Engineer: The target is a LON peptidase substrate-binding domain-containing protein from Actinomycetes, possibly just one domain of it.

Its sequence is: MASTSVPLTLPVLPLDDEVVLPGMVVPLELSDPEVRAAVEAARAGSSGGKPQVLLVPRLDGSYAAVGALATVEQVGRLADGDPAALVRAVRRVRIGTGTTGPG

The starting design, a minibinder of 92 residues, is: GVLYMTVEDDDDEYEEFIAYLIIKKNPDLFKKLAKNLKKILSNGKISKSSKKLLKKLEFYVENKNISDKDKEIIVEDIIEFIEEFIELIEYQ

Predicted structure:
Amino acid sequence: MASTSVPLTLPVLPLDDEVVLPGMVVPLELSDPEVRAAVEAARAGSSGGKPQVLLVPRLDGSYAAVGALATVEQVGRLADGDPAALVRAVRRVRIGTGTTGPG
Amino acid sequence: GVLYMTVEDDDDEYEEFIAYLIIKKNPDLFKKLAKNLKKILSNGKISKSSKKLLKKLEFYVENKNISDKDKEIIVEDIIEFIEEFIELIEYQ
Repeated sequence: MASTSVPLTLPVLPLDDEVVLPGMVVPLELSDPEVRAAVEAARAGSSGGKPQVLLVPRLDGSYAAVGALATVEQVGRLADGDPAALVRAVRRVRIGTGTTGPG
Repeated sequence: GVLYMTVEDDDDEYEEFIAYLIIKKNPDLFKKLAKNLKKILSNGKISKSSKKLLKKLEFYVENKNISDKDKEIIVEDIIEFIEEFIELIEYQ
């Protein structure tokens, strides 16, 4: 992003079966292609800090208007060998407009 | 493609939505949340009132015969607990 006035826009991952508060660490399974695409988009979009994603609750197929901003802390493998990213929720956020982007 | 969303500052809605999600969608989410919160707070100083509130909320989640009136009280209790937790994390 070269513009100095563009709102922060981040890749979204749904929370279907979890509640996440600031301070929590969440493992994300990178075997899921949707998860992998979002994490890779966050890594490509980072500009000198840790990659960032939005963890957004989804209720009955609809995204909530609130969520948690999280940083990608580690990418590796779980004990069973499955690829995973560890993300840490940093702060609560309100969710604005959605778009589909590269990935 | 990848879904992107814009980010805005949150004032008051997150705690209410989380409480709603726990009560209306899946009360077992509170069990997962409580387990994780206990891990995070194991080295922290948690007030006696917060410990009592956590115990009260665990009882309500395990009791499936909760009236609609009691659910609204529980929502307020969950909101209060989440606010105290966030404040604790912010000031450690």

Where does the binder sit?

Analyst: The site consists mostly of strands and loops. The binder's first strand makes backbone hydrogen bonds with target Leu8 to Val12 on one side and Arg94 to Gly101 on the other. Its helices cover a target loop running from acidic Asp17 and Glu18 to nonpolar Val19, Leu21 and Pro22, along with the surface around Val66 and Arg92. All structures and effects on binding here are a model's predictions, plausible perhaps, but unmeasured.

Engineer: Call the best design so far the reference. What happens when the starting design takes Y14F and V75S?

Analyst: Binder Tyr14, in helix 1, lies against target Leu21, Val66, Gly67 and Arg92 and hydrogen bonds to the Val20 backbone. Binder Val75, in helix 4, has no lasting target contact. The predicted effect is positive, and this candidate becomes the reference. Phe14 keeps the packing without the hydrogen bond, while Ser75 stays off the interface. The ring probably matters more than the hydroxyl, though neither replacement can take the credit alone.

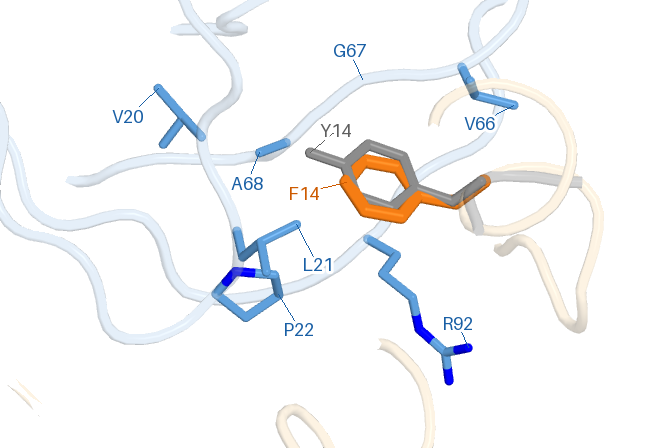
Binder Y14F near target Val20, Leu21, Val66 and Arg92, with the old side chain gray, the new one orange and target residues blue. Only one of the repeated predictions is pictured each time, with dashes for its possible hydrogen bonds; the text goes by what most predictions agree on, which may be fewer bonds.

Engineer: What about E8L, in the binder's first strand?

Analyst: Glu8 pairs its backbone with target Arg94, rests against it and forms a salt bridge with it. The predicted effect is neutral, so the reference stays. The leucine keeps the backbone bond and touches target Arg94, Ile95 and Gly96, while binder Val7 loses target Leu10. The added packing may roughly offset the missing charge pair.

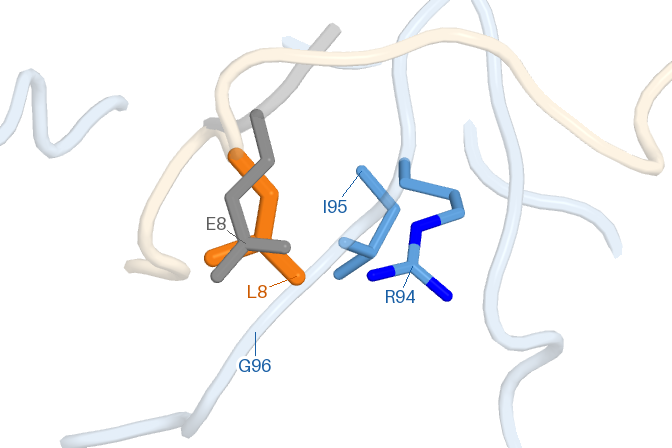
Binder E8L beside target Arg94, Ile95 and Gly96.

Engineer: And V2Q, at the other end of that strand?

Analyst: Val2 nestles among target Pro11, Ala37, Ala38, Ala41, Pro102 and Gly103, with a backbone bond to Gly101. The prediction is essentially unchanged, and valine stays. Gln2 retains the Gly101 bond and contact with Pro11 and Ala38, adding hydrogen bonds to the target backbone at Val12 and Ala38. Polar bonds seem to compensate for reduced packing.

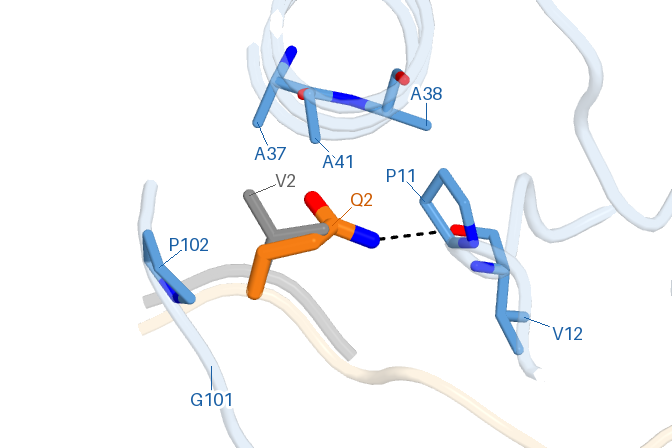
Binder V2Q among target Pro11, Val12, Ala38 and Gly101.

Engineer: How does D10Y fare?

Analyst: Asp10, in the loop after the binder's first strand, leans on target Arg94. The predicted effect is strongly negative, and the candidate is dropped. It cannot be placed reliably, so its contacts are unknown. A small acid plausibly suits the neighborhood of target Arg92 and Arg94 better than a bulky ring.

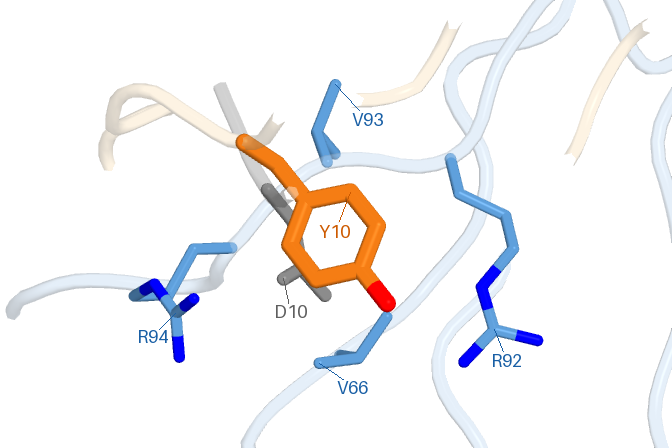
Binder D10Y near target Val66, Arg92 and Arg94.

Engineer: Suppose the binder's second helix takes L29R and L37R.

Analyst: Leu29 lies along target Asp17, Glu18 and Val19, and binder Leu37 meets target Leu21. Together the replacements have a large negative predicted effect, so both leucines stay. No dependable binding arrangement emerges. Charged groups may disrupt nonpolar packing here, but this pair cannot show how much each contributes.

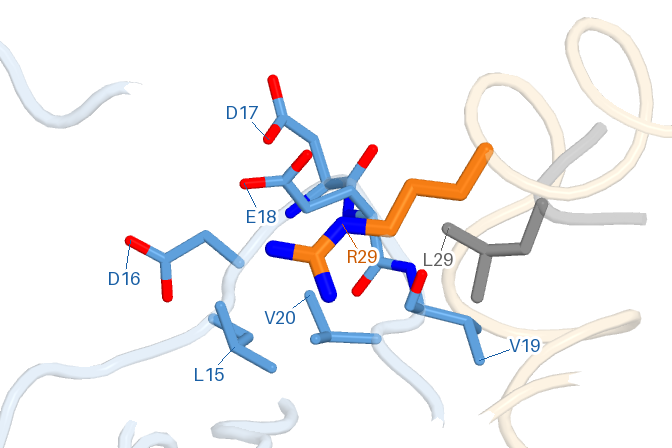
Binder L29R near target Asp17, Glu18 and Val19, with the variant laid onto the earlier design's pose.

Engineer: What do D9Y and L33Y do together?

Analyst: Binder Asp9, in the loop, forms a salt bridge with target Arg91. Binder Leu33, in helix 2, touches target Val19, Leu21 and Met24. The predicted effect is sharply negative, and neither is kept. The binder's position becomes uncertain. Losing the charge pair could be responsible, as could crowding a nonpolar patch with tyrosine.

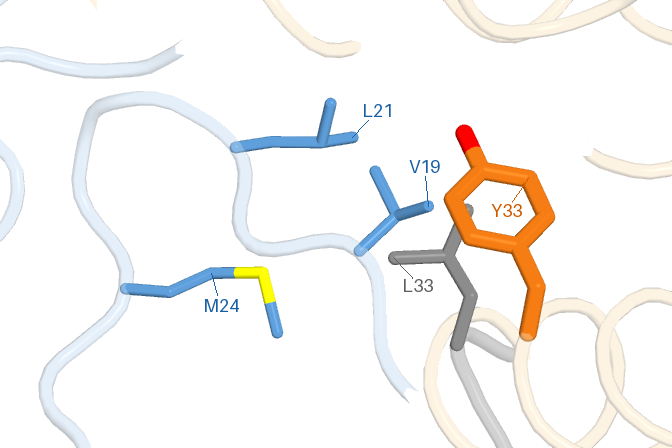
Binder L33Y beside target Val19, Leu21 and Met24.

Engineer: The next candidate combines G1S, T6E and F85W. What is there to begin with?

Analyst: Gly1, at the binder's tip, grazes target Thr100, Gly101 and Gly103. Thr6, in its first strand, touches target Pro7, pairs with the Gly96 and Thr97 backbone, and bonds to the latter through its side chain too. Phe85, in helix 4, rests on target Leu21. The effect is predicted to be positive, and all three enter the reference.

Trp85 still covers target Leu21 and adds a hydrogen bond to the Pro22 backbone, which an indole NH can donate and phenylalanine cannot. Glu6 keeps the strand pairing and trades the side-chain bond for packing against target Gly96 and Thr97. Ser1 remains peripheral. The tryptophan bond is an appealing explanation, but its contribution is not isolated.

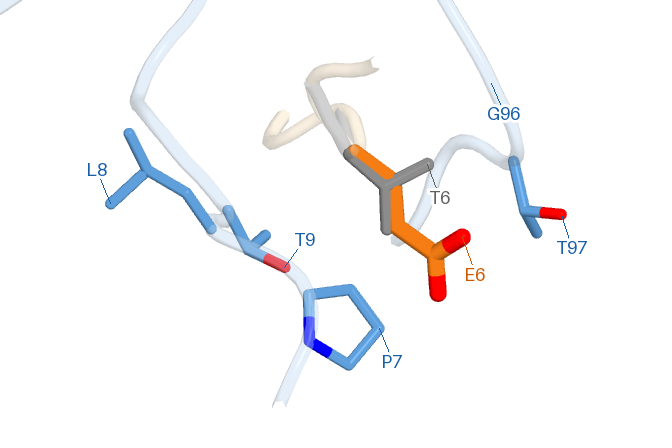
Binder T6E alongside target Pro7, Gly96 and Thr97.

Engineer: What does N36L do on its own?

Analyst: Asn36, in binder helix 2, only brushes target Met24. Here the predicted effect is positive, and the replacement carries forward. Leu36 sits against Met24, whose nonpolar side chain probably favors a hydrocarbon neighbor over an amide. Other contacts rearrange and may contribute: binder Asp11 and Lys32 gain salt bridges to target Arg94 and Glu18, respectively, and binder Ile22 takes over from Ile18 and Leu33 against target Val19.

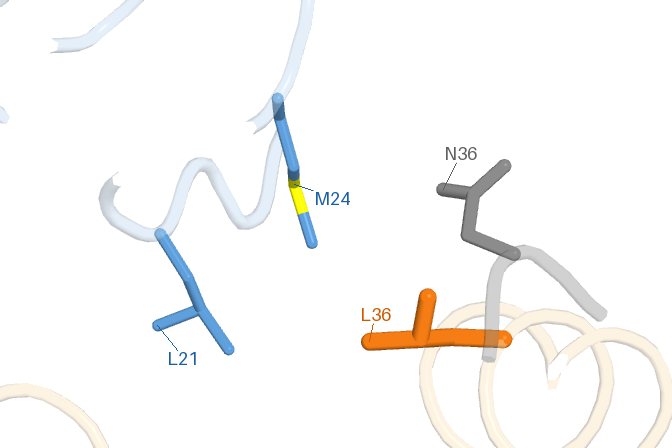
Binder N36L near target Leu21 and Met24, with the old binder laid onto the new pose.

Engineer: How about L3Q with F14Q?

Analyst: Leu3, in the binder's first strand, pairs with the backbone of target Val12 and contacts Val12 and Tyr63. Binder Phe14 now fits among target Leu21, Pro22, Val66, Gly67 and Arg92. The predicted effect is heavily negative, leaving the reference as it is. There is no trustworthy complex to inspect, but glutamine is presumably too polar for one or both packing sites.

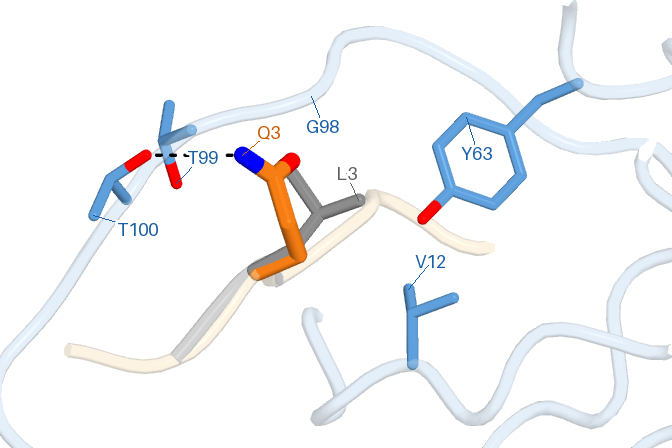
Binder L3Q near target Val12, Tyr63 and Gly98.

Engineer: And K25L, in binder helix 1?

Analyst: Lys25 makes a salt bridge with target Asp17 and touches Leu59. A strongly negative predicted effect keeps lysine in place. The candidate finds no clear seat on the target. Leucine offers hydrocarbon but no charge, which suggests that pairing with the acidic loop matters here.

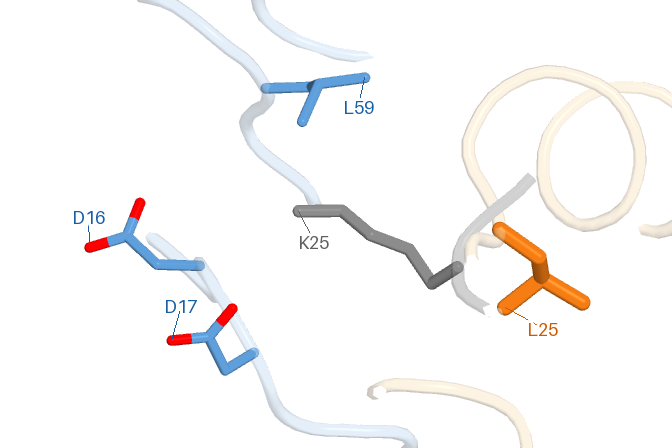
Binder K25L beside target Asp16, Asp17 and Leu59.

Engineer: What comes of Y4K, I89R and E90D?

Analyst: Binder Tyr4 spreads over target Thr9, Leu10, Pro11 and Gly101, pairs its backbone with Thr99 and hydrogen bonds to the Pro102 backbone. In binder helix 4, Ile89 meets target Gly23 and Glu90 just reaches target Arg92. The combined predicted effect is very negative, and none is retained. The binding geometry is unresolved. Losing the ring's broad contact is a plausible cause, although the helix replacements could also hurt.

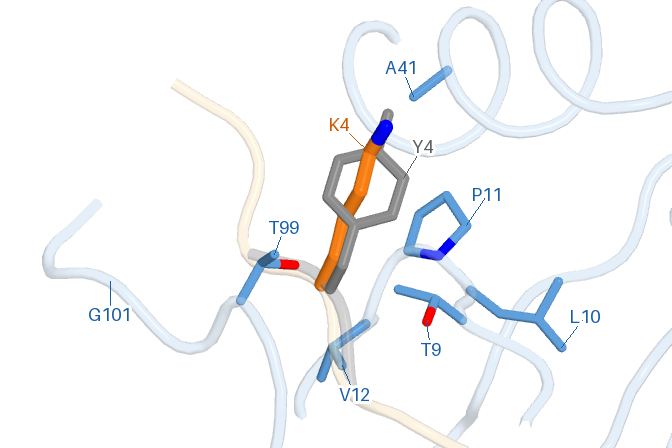
Binder Y4K among target Thr9, Pro11, Thr99 and Gly101.

Engineer: What if L29R comes alone?

Analyst: Binder Leu29 still lies along target Asp17, Glu18 and Val19. Even alone, the replacement has a strongly negative predicted effect and is discarded. Arg29 hydrogen bonds to the target Asp16 backbone but gives up the packing, and the salt bridges from binder Lys25 and Lys32 to target Asp17 and Glu18 disappear. Despite the nearby acids, leucine's fit appears to be worth more than another positive charge.

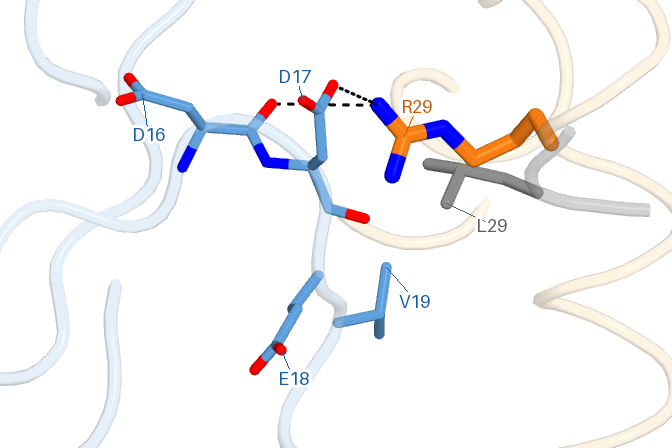
Binder L29R beside target Asp16, Asp17, Glu18 and Val19.

Engineer: Back in the binder's first strand, what does M5A do?

Analyst: Met5 pairs with the backbone of target Leu10 and touches Val12, Tyr63, Ile95 and Gly98. The predicted effect is positive, making this the new reference. Ala5 keeps only the backbone bond. Elsewhere, binder Leu3 reaches target Gly98 and binder Glu90 gains a salt bridge to target Arg92, while binder Val2 loses target Ala38. A smaller side chain may let the strand settle more comfortably, but the contacts do not clearly explain the gain.

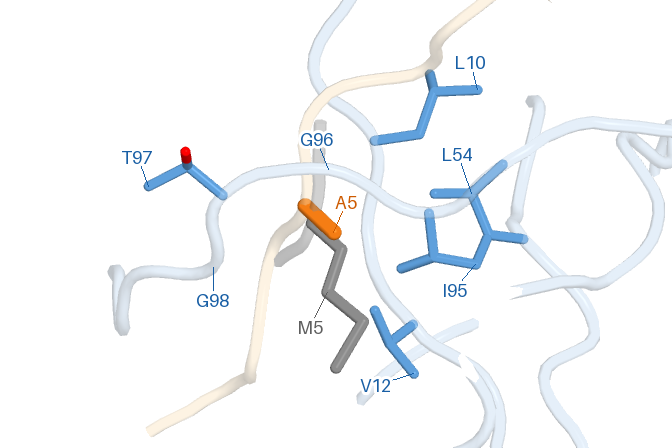
Binder M5A near target Leu10, Val12, Ile95 and Gly98.

Engineer: How does L29I compare with that reference?

Analyst: The binder's leucine again contacts target Asp17, Glu18 and Val19. The predicted effect is negative by a wide margin, so it stays. Ile29 touches the same residues, leaving the result unexplained by contacts. Branching closer to the backbone might suit the helix or the local fit less well.

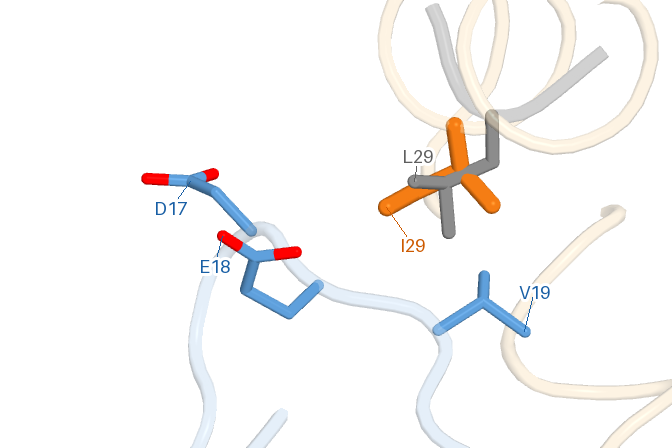
Binder L29I against target Asp17, Glu18 and Val19.

Engineer: What about S1L, D10Q and K24I together?

Analyst: Binder Ser1 skims target Thr100, Gly101 and Gly103. Binder Asp10 now rests on target Arg92 and forms a salt bridge with it, while Lys24, in helix 1, touches target Leu59. This candidate's predicted effect is negative, and it is set aside. Leu1 remains marginal, Gln10 touches Arg92 without the salt bridge, and Ile24 keeps Leu59, though binder Tyr20 loses it. The missing charge is a reasonable suspect, without being isolated.

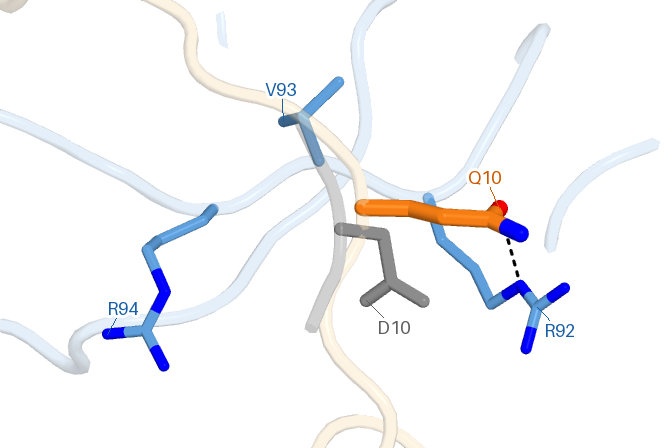
Binder D10Q beside target Arg92, Val93 and Arg94.

Engineer: And Y4E by itself?

Analyst: Binder Tyr4 still covers target Thr9, Leu10, Pro11 and Gly101, with hydrogen bonds to Thr99 and Pro102. The predicted effect is severely negative, and tyrosine remains. No convincing placement is found. With both lysine and glutamate appearing in poor candidates, the likely problem is exchanging a broad ring for a flexible, charged chain.

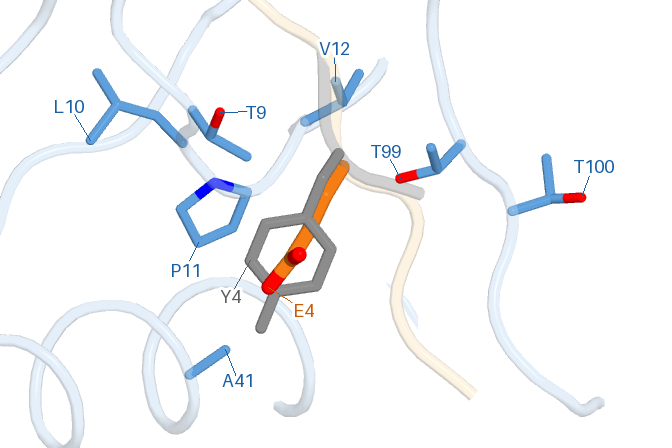
Binder Y4E near target Thr9, Leu10, Pro11 and Thr99.

Engineer: Another candidate has L3M, D9S and I18S. How does it do?

Analyst: Binder Leu3 pairs with target Val12 and touches Val12, Tyr63 and Gly98. Binder Asp9 now only grazes target Arg94, and Ile18, in helix 1, lightly meets target Leu21 and Pro57. A large negative effect is predicted, so the reference holds. The complex is too uncertain to read. Methionine might fit less snugly, or serine might weaken the helix, but the causes cannot be separated.

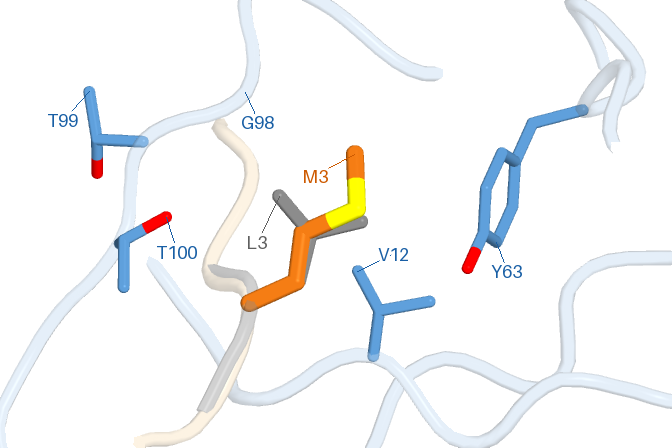
Binder L3M near target Val12, Tyr63 and Gly98.

Engineer: What happens when E8L is paired with L21I?

Analyst: Binder Glu8 has its backbone bond and salt bridge to target Arg94 and also touches Gly96. The binder's own Leu21, in helix 1, rests on target Pro57. The predicted effect is strongly negative, and neither carries forward.

The binder shifts. Its new Leu8 pairs with the backbone of target Arg92 instead of Arg94, its Ile21 has no stable target contact, and its Val2 leaves target Pro11, Ala37 and Ala41 for Thr9 and Leu10. This looks like a strand slipping out of register. E8L was neutral on an earlier reference, so L21I, the combination or the changed background could be responsible.

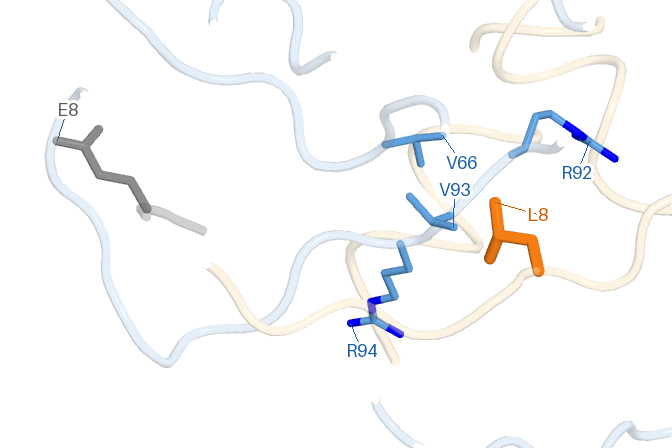
Binder E8L near target Val66, Arg92, Val93 and Arg94, with the old binder laid onto the new pose.

Engineer: What does I40Q do?

Analyst: Ile40, in binder helix 2, has no persistent target contact in this reference. The predicted effect is sharply negative, and isoleucine stays. Gln40 brushes target Gly23 and Met24. Farther away, binder Asp10 loses its salt bridge to target Arg92, binder Phe81 loses target Leu21, and binder Asp9 gains a bridge to target Arg91. The local contacts explain little; isoleucine may support the binder's own helix packing.

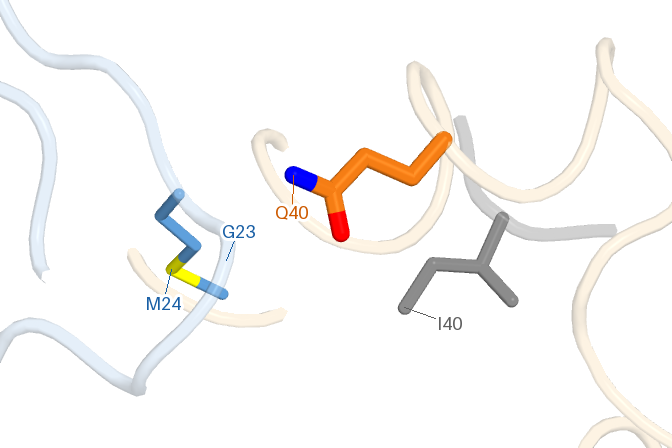
Binder I40Q near target Gly23 and Met24.

Engineer: Which design comes out best overall?

Analyst: The one carrying G1S, M5A, T6E, Y14F, N36L, V75S and F85W. Relative to the start, the predicted effect is strongly positive, and the interface is modelled with confidence.

Its sequence is: SVLYAEVEDDDDEFEEFIAYLIIKKNPDLFKKLAKLLKKILSNGKISKSSKKLLKKLEFYVENKNISDKDKEIISEDIIEFIEEWIELIEYQ

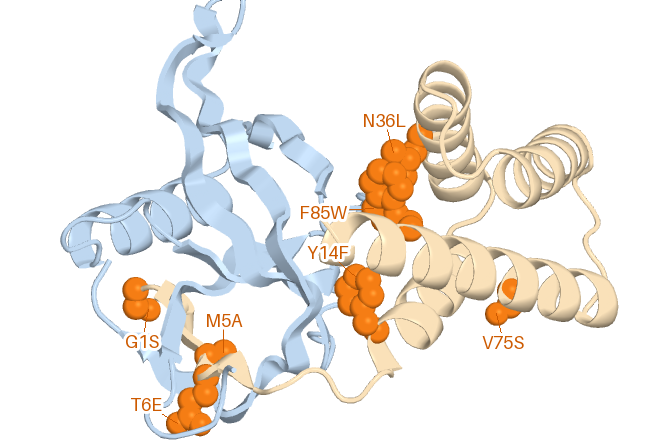
The whole final complex, with the target pale blue, the binder pale orange and side chains that differ from the start as orange spheres.

Engineer: So what does this target want from a binder?

Analyst: The predictions favor a strand at binder positions 2 to 8, held in register by backbone hydrogen bonds. Along it, they favor tyrosine at 4 and a small alanine at 5, with nonpolar Leu3 and Val7 supplying packing. Position 2 accepts valine or glutamine.

Around target Leu21, Pro22 and Met24, they favor nonpolar helix faces: leucine at binder position 36, and phenylalanine at 14 and tryptophan at 85, though both rings arrived alongside other replacements. Charge appears useful in specific places, with binder Asp10 and nearby acids facing target Arg92 and Arg94, and binder Lys25 and Lys32 facing target Asp17 and Glu18. Between those lysines, position 29 prefers leucine even to isoleucine.

The predictions argue against charging binder positions 4 or 29, removing the charge at 10 or 25, making 3 and 14 polar together, or assuming that a nonpolar residue such as Ile40 is free to change because it lacks a steady contact with the target.